Binder variants against an SsuA/THI5-like domain-containing protein

Target, an SsuA/THI5-like domain-containing protein from leotiomyceta: MVSNKKRLYVALYPSGVTNNEERSEVPGVRYHVKNSPFTGWVYEEVPLANVRSTVNLLVRVLIAKVEDEKRLVEIFRNISVVQNDPEWRCRTWLANALDAIKVDGKAVGTSELDWSKIEKVAREYVATKVASGRYERGVDLKLPKPTWDMLAEKEIVP

Starting minibinder: QEEPDEGLSPDEREHQEFRRALRRPPREGEFGYDFDAMVLSEKERMRQMSPEAAEEWRRRNPDDQ

All structures and effects on binding are a prediction model's estimates, presumably sensible but not measured.

1. Q: How does the binder mutant F18->L/V39->S compare with the starting design, our first reference? A: Predicted affinity decreases. In the reference, F18 on the binder's first helix lies among target P14, N56, L58, Y135 and L141, while V39 on its strand touches target K6 and Y31. The mutant cannot be placed reliably. Both mutations remove nonpolar surface, so either could be responsible.

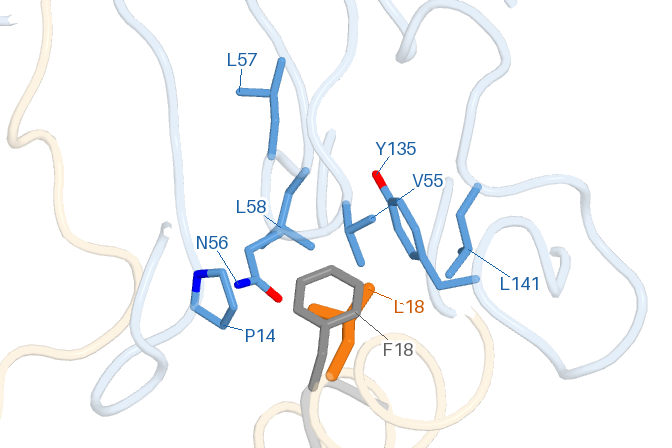
F18->L near target P14, L58, Y135 and L141, with the old side chain gray, the new one orange and target residues blue. Only one of the repeated predictions is pictured each time, with dashes for its possible hydrogen bonds; some don't hold up in repeat predictions, and the text doesn't count them.

2. Q: What does L40->G/E56->D do? A: Computed binding holds steady. Strand position 40 loses its packing against target Y9, L48 and R60 but keeps its backbone hydrogen bond to target R7. In the third helix, D56 forms a salt bridge with target K154, which E56 only grazed. Either the leucine side chain is dispensable or new contacts offset its loss. The reference stays.

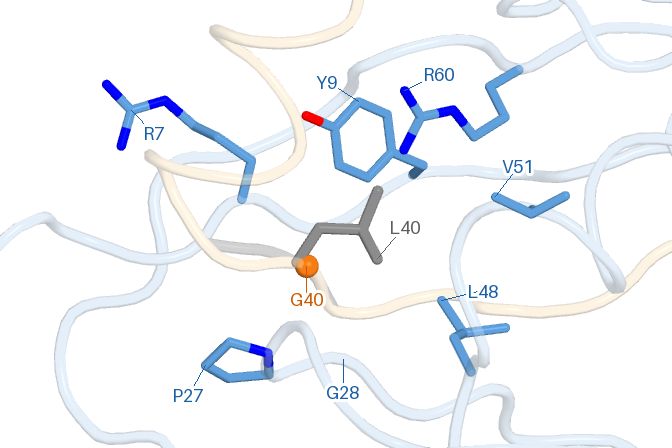
L40->G beside target R7, Y9, L48 and R60.

3. Q: How does E3->G/R19->K fare? A: It ties with the reference by the score and is not kept. Loop residue E3 rested on target R137, and R19 in the first helix touched target Y135, E136 and R137, hydrogen bonding to the Y135 backbone. Neither replacement holds a lasting contact, which suggests that these polar side chains add little.

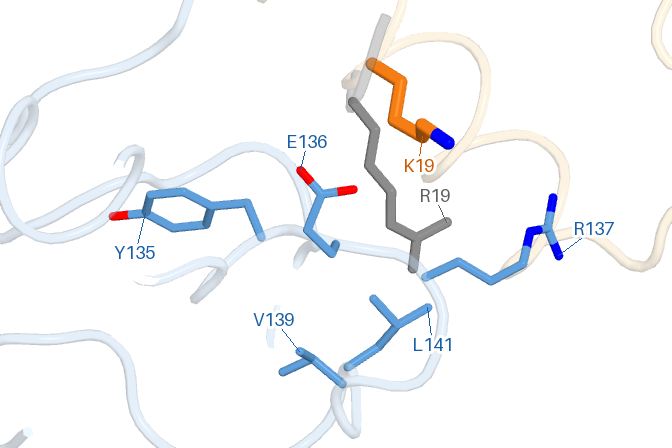
R19->K beside target Y135, E136 and R137.

4. Q: What follows from F18->P/L22->Y? A: Computed binding goes down, and no dependable complex emerges. Both original residues face target L58 and Y135 from the first helix. Proline removes an aromatic ring and tends to break helices, while tyrosine may crowd the leucine's space; the two effects cannot be separated here.

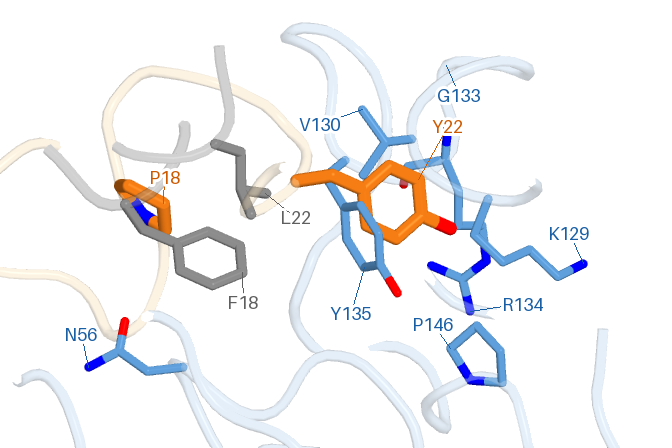
F18->P/L22->Y laid onto the reference pose, near target N56, V130 and Y135.

5. Q: What is the effect of R19->Q/D64->A? A: Predicted affinity is about unchanged, so the reference stands. Q19 preserves the hydrogen bond to the backbone of target Y135 and still touches E136. In the binder's tail, A64 gives up a salt bridge with target R7, apparently at little cost.

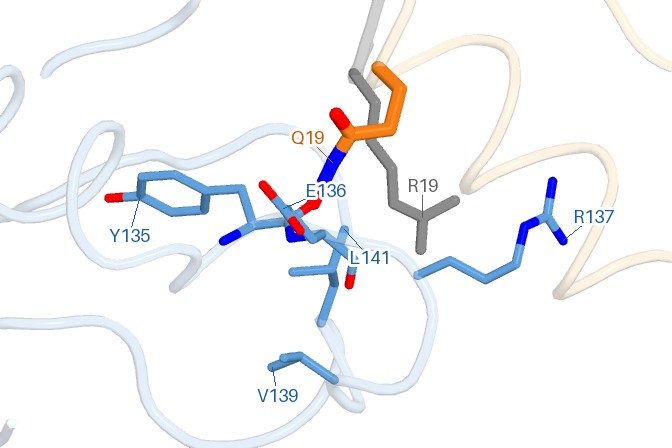
R19->Q near target Y135, E136 and R137.

6. Q: Where does V39->F/W57->D rank? A: It is level by the score and is not adopted. F39 keeps the backbone bond to target V29 and reaches a largely nonpolar pocket that includes target L8, Y31, L72, V73 and F76. In the third helix, W57 had no regular partner, whereas D57 sits near the like charge of target D149. Position 39 seems to accept a larger hydrophobic group, though repulsion at 57 could mask a benefit.

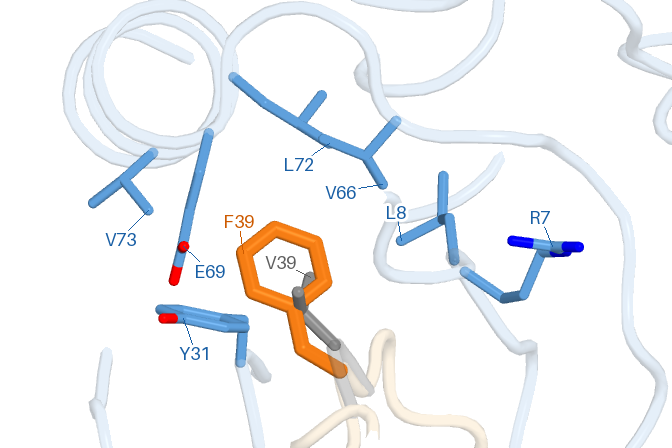
V39->F among target L8, Y31, L72 and V73.

7. Q: What happens with H15->E/V39->D? A: Predicted affinity decreases. H15, in the first helix, lay against target V55 and L141, and V39 against target K6 and Y31. The mutant's placement is too uncertain to show new contacts, but putting carboxylates on these largely nonpolar surfaces is plausibly costly.

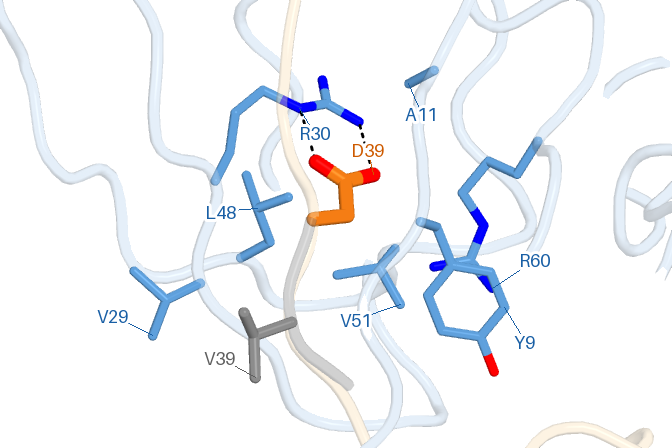
V39->D with target Y9, V29, R30 and R60.

8. Q: How does E42->V/K43->N/R45->L, all in the second helix, compare? A: It is inferior by the score, with no trustworthy bound structure. E42 and R45 both hydrogen bonded to target Y9, while K43 only brushed target S3 and N4. Valine and leucine side chains cannot make such bonds, and valine and asparagine suit helices poorly, but no single cause is isolated.

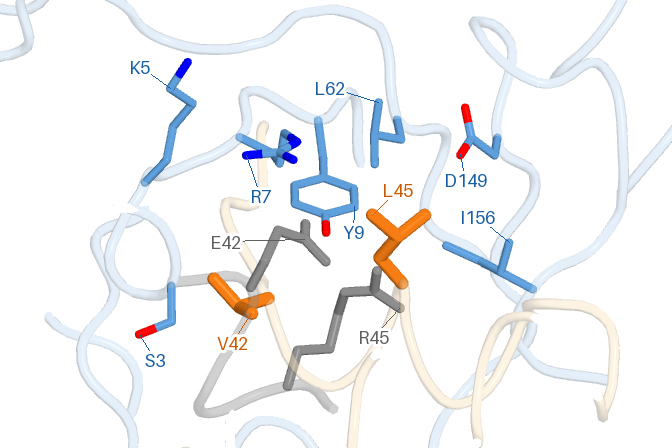
E42->V/R45->L laid onto the reference pose, near target R7, Y9 and I156.

9. Q: What does D11->Q/D36->Q/V39->S do? A: Computed binding goes down, and the binder's position becomes uncertain. D11 in the first helix scarcely reached target K142, but strand residue D36 had a salt bridge with target R30 and a hydrogen bond to H32. Losing that charge may matter, although serine at 39, shared with mutant 1, is also a suspect.

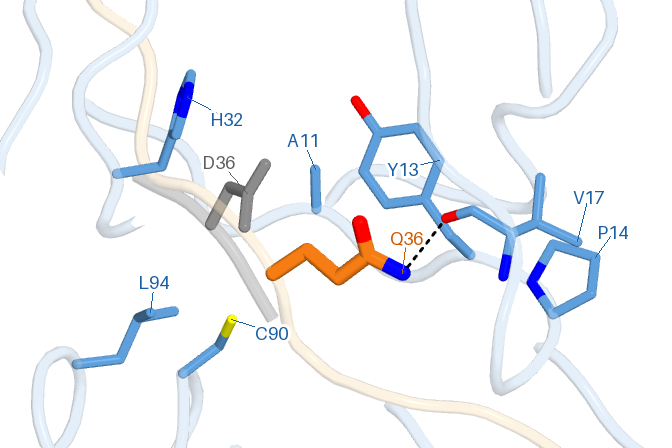
D36->Q near target A11, Y13 and H32.

10. Q: What comes of E14->Q/M38->I/K43->M? A: Predicted affinity decreases, without a reliable model of the complex. E14 touched target V55, and K43 made little contact. M38 extended from the strand among target A11, Y13, R30, L48 and R60. A branched isoleucine may fit that space less well than flexible methionine, though the other mutations could contribute.

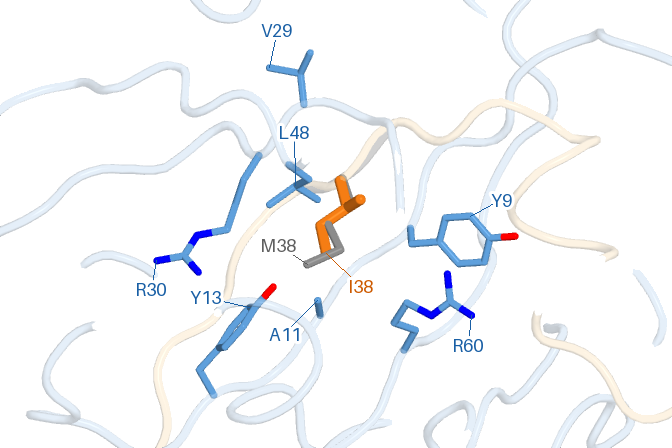
M38->I among target A11, Y13, R30, L48 and R60.

11. Q: How does F31->I/D34->L fare? A: Computed binding hardly moves, and the reference is retained. Loop residue I31 still touches target R91 and adds packing and a backbone hydrogen bond with R123. On the strand, L34 keeps the backbone bond to target Y13 and the packing on S15 and C90, so a charge seems unnecessary there.

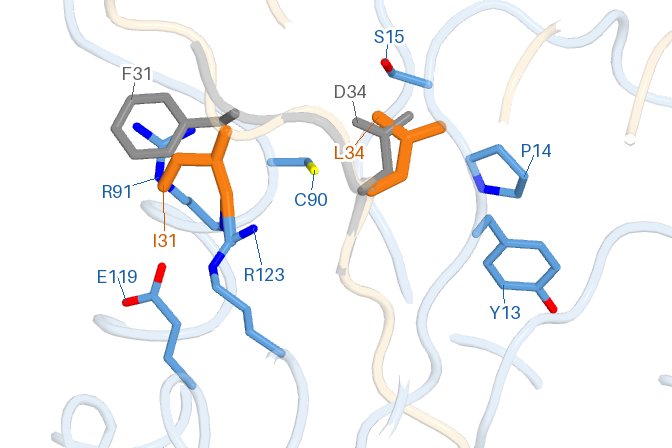
F31->I/D34->L near target Y13, S15, C90, R91 and R123.

12. Q: What is the effect of P26->Q/R45->M? A: Predicted affinity increases, and this mutant becomes the reference. Loop position 26 has no persistent contact before or after. M45 gives up arginine's hydrogen bond to target Y9 but still lies on that ring, touching target T147 in place of I156. Binder Q48 gains contacts with target R60 and P144, and binder M49 with target I156. An uncharged, flexible chain may suit this patch, though removing the proline could also help.

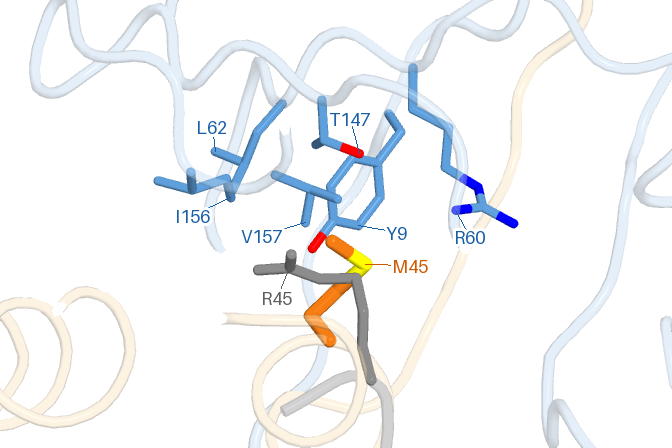
R45->M beside target Y9, T147 and I156.

13. Q: Where does R19->T/F35->Y/L40->P rank? A: It is inferior to the new reference by the score. T19 loses the hydrogen bond to target Y135 and the packing on E136 and R137. Strand residue Y35 stays among target L12, R91, W115 and E119 and hydrogen bonds to R123. P40, lacking an amide hydrogen, loses the backbone bond to target R7, and binder E42 loses its own to target K5. Disrupted strand pairing is a likely but unproven cause.

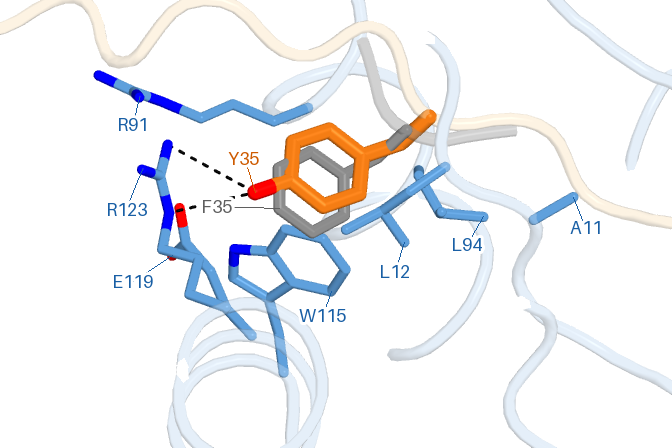
F35->Y among target L12, R91, W115, E119 and R123.

14. Q: What happens with V39->S/E42->L? A: Computed binding goes down. S39 still touches target K6 but loses Y31 and the backbone bond to V29. L42 loses a backbone bond to target K5 and a salt bridge with R7. Every mutant so far with a polar residue at 39 has fallen behind, suggesting a need for hydrophobicity, although none changes that position alone.

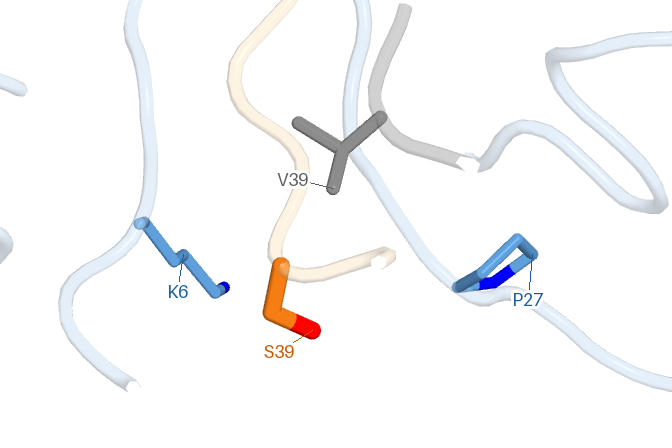
V39->S near target K6 and P27, with the reference binder laid onto the new pose.

15. Q: What follows from F31->Y/E44->A? A: The mutant is superior by the score, and both mutations are carried forward. In this comparison, neither ring at binder position 31 holds a steady contact. In the second helix, A44 keeps target P27 but loses V26. Elsewhere, binder E14 gains a salt bridge with target R23, and binder M38 gains packing on target Y13 and R30. Alanine may stabilize the helix, but the local contacts do not explain the result.

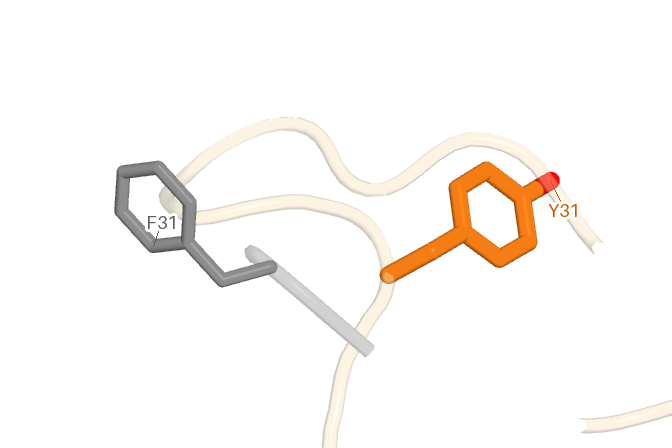
F31->Y with the reference binder laid onto the new pose and no target residue near enough to draw.

16. Q: How does E3->D/R19->Y/L40->V compare? A: Computed binding goes up, making this the reference. D3 loses touch with target R137. Y19 lies against target R137 and L141, replacing an arginine that sat near R137's like charge. V40 keeps the backbone bond to target R7 and the packing on Y9 and V26, but no longer reaches R60. Binder Q16 gains a hydrogen bond to target R137, although binder R23 now brings a positive charge near it. Exchanging repulsion for aromatic packing at 19 is one plausible contribution.

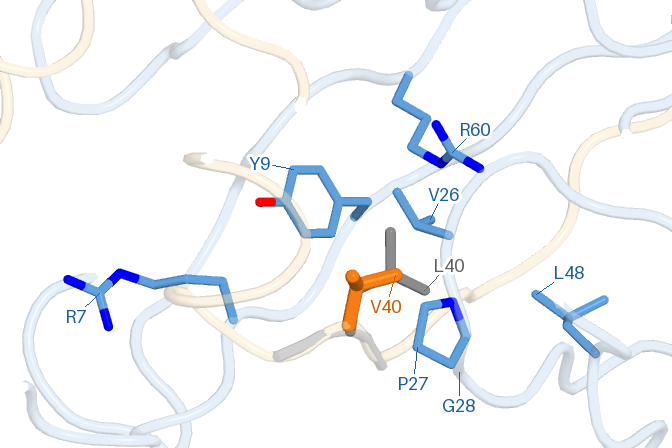
L40->V beside target R7, Y9, V26 and R60.

17. Q: What does Y19->R/D36->H do? A: Predicted affinity decreases. R19 hydrogen bonds to the backbone of target Y135 and forms a salt bridge with E136, but loses tyrosine's contact with L141. H36 keeps the backbone bond to target A11 while losing the salt bridge with R30. Either loss could account for the drop.

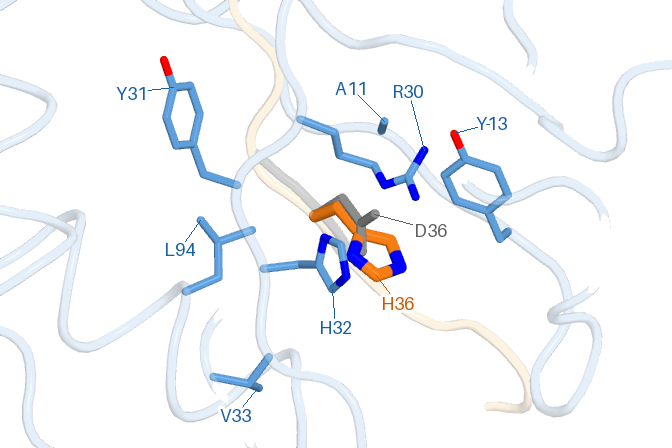
D36->H near target A11, Y13, R30 and H32.

18. Q: What comes of D36->H/E42->A? A: Predicted affinity stays about the same, and the reference remains. H36 replaces the salt bridge to target R30 with a hydrogen bond and packing. A42 loses the backbone bond to target K5 and only skims that region. Since histidine is tolerated here, the drop in mutant 17 may owe more to losing Y19.

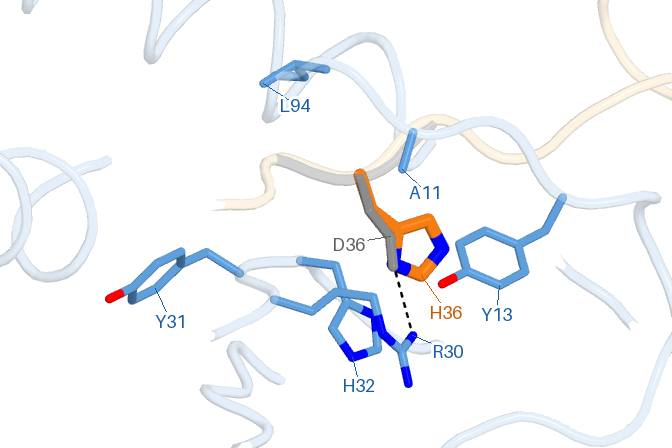
D36->H with target A11, Y13, R30 and H32.

The best design overall is mutant 16, which carries E3->D/R19->Y/P26->Q/F31->Y/L40->V/E44->A/R45->M and is far superior to the start by the score.

Its sequence: QEDPDEGLSPDEREHQEFYRALRRPQREGEYGYDFDAMVVSEKAMMRQMSPEAAEEWRRRNPDDQ

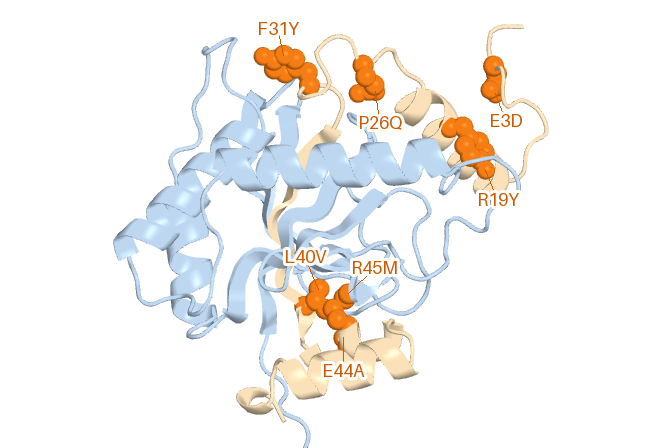
The whole final complex, with the target pale blue, the binder pale orange and side chains that differ from the start as orange spheres.

The predictions favor a binder whose strand, around positions 33 to 40, pairs through its backbone with target R7, Y9, A11 and Y13 on one side and V29 and Y31 on the other. Along that strand, the best design has aromatic rings at 33 and 35, methionine at 38 and a hydrophobic residue at 39, where valine serves and phenylalanine appears tolerated. Position 36 suits a polar partner for target R30, while at 40 the backbone bond seems to matter more than side-chain size.

The helices add packing. Binder F18 and L22 cover target L58 and Y135, binder H15 meets target V55 and L141, and tyrosine appears preferred at 19, against target R137 and L141. Alanine at 44 and methionine at 45 suit the surface around target P27 and Y9. These preferences are inferred from combined mutations. On the same evidence, the predictions favor avoiding proline in the first helix or the strand, serine or aspartate at 39, and changes that disturb the packing of binder F18 or M38.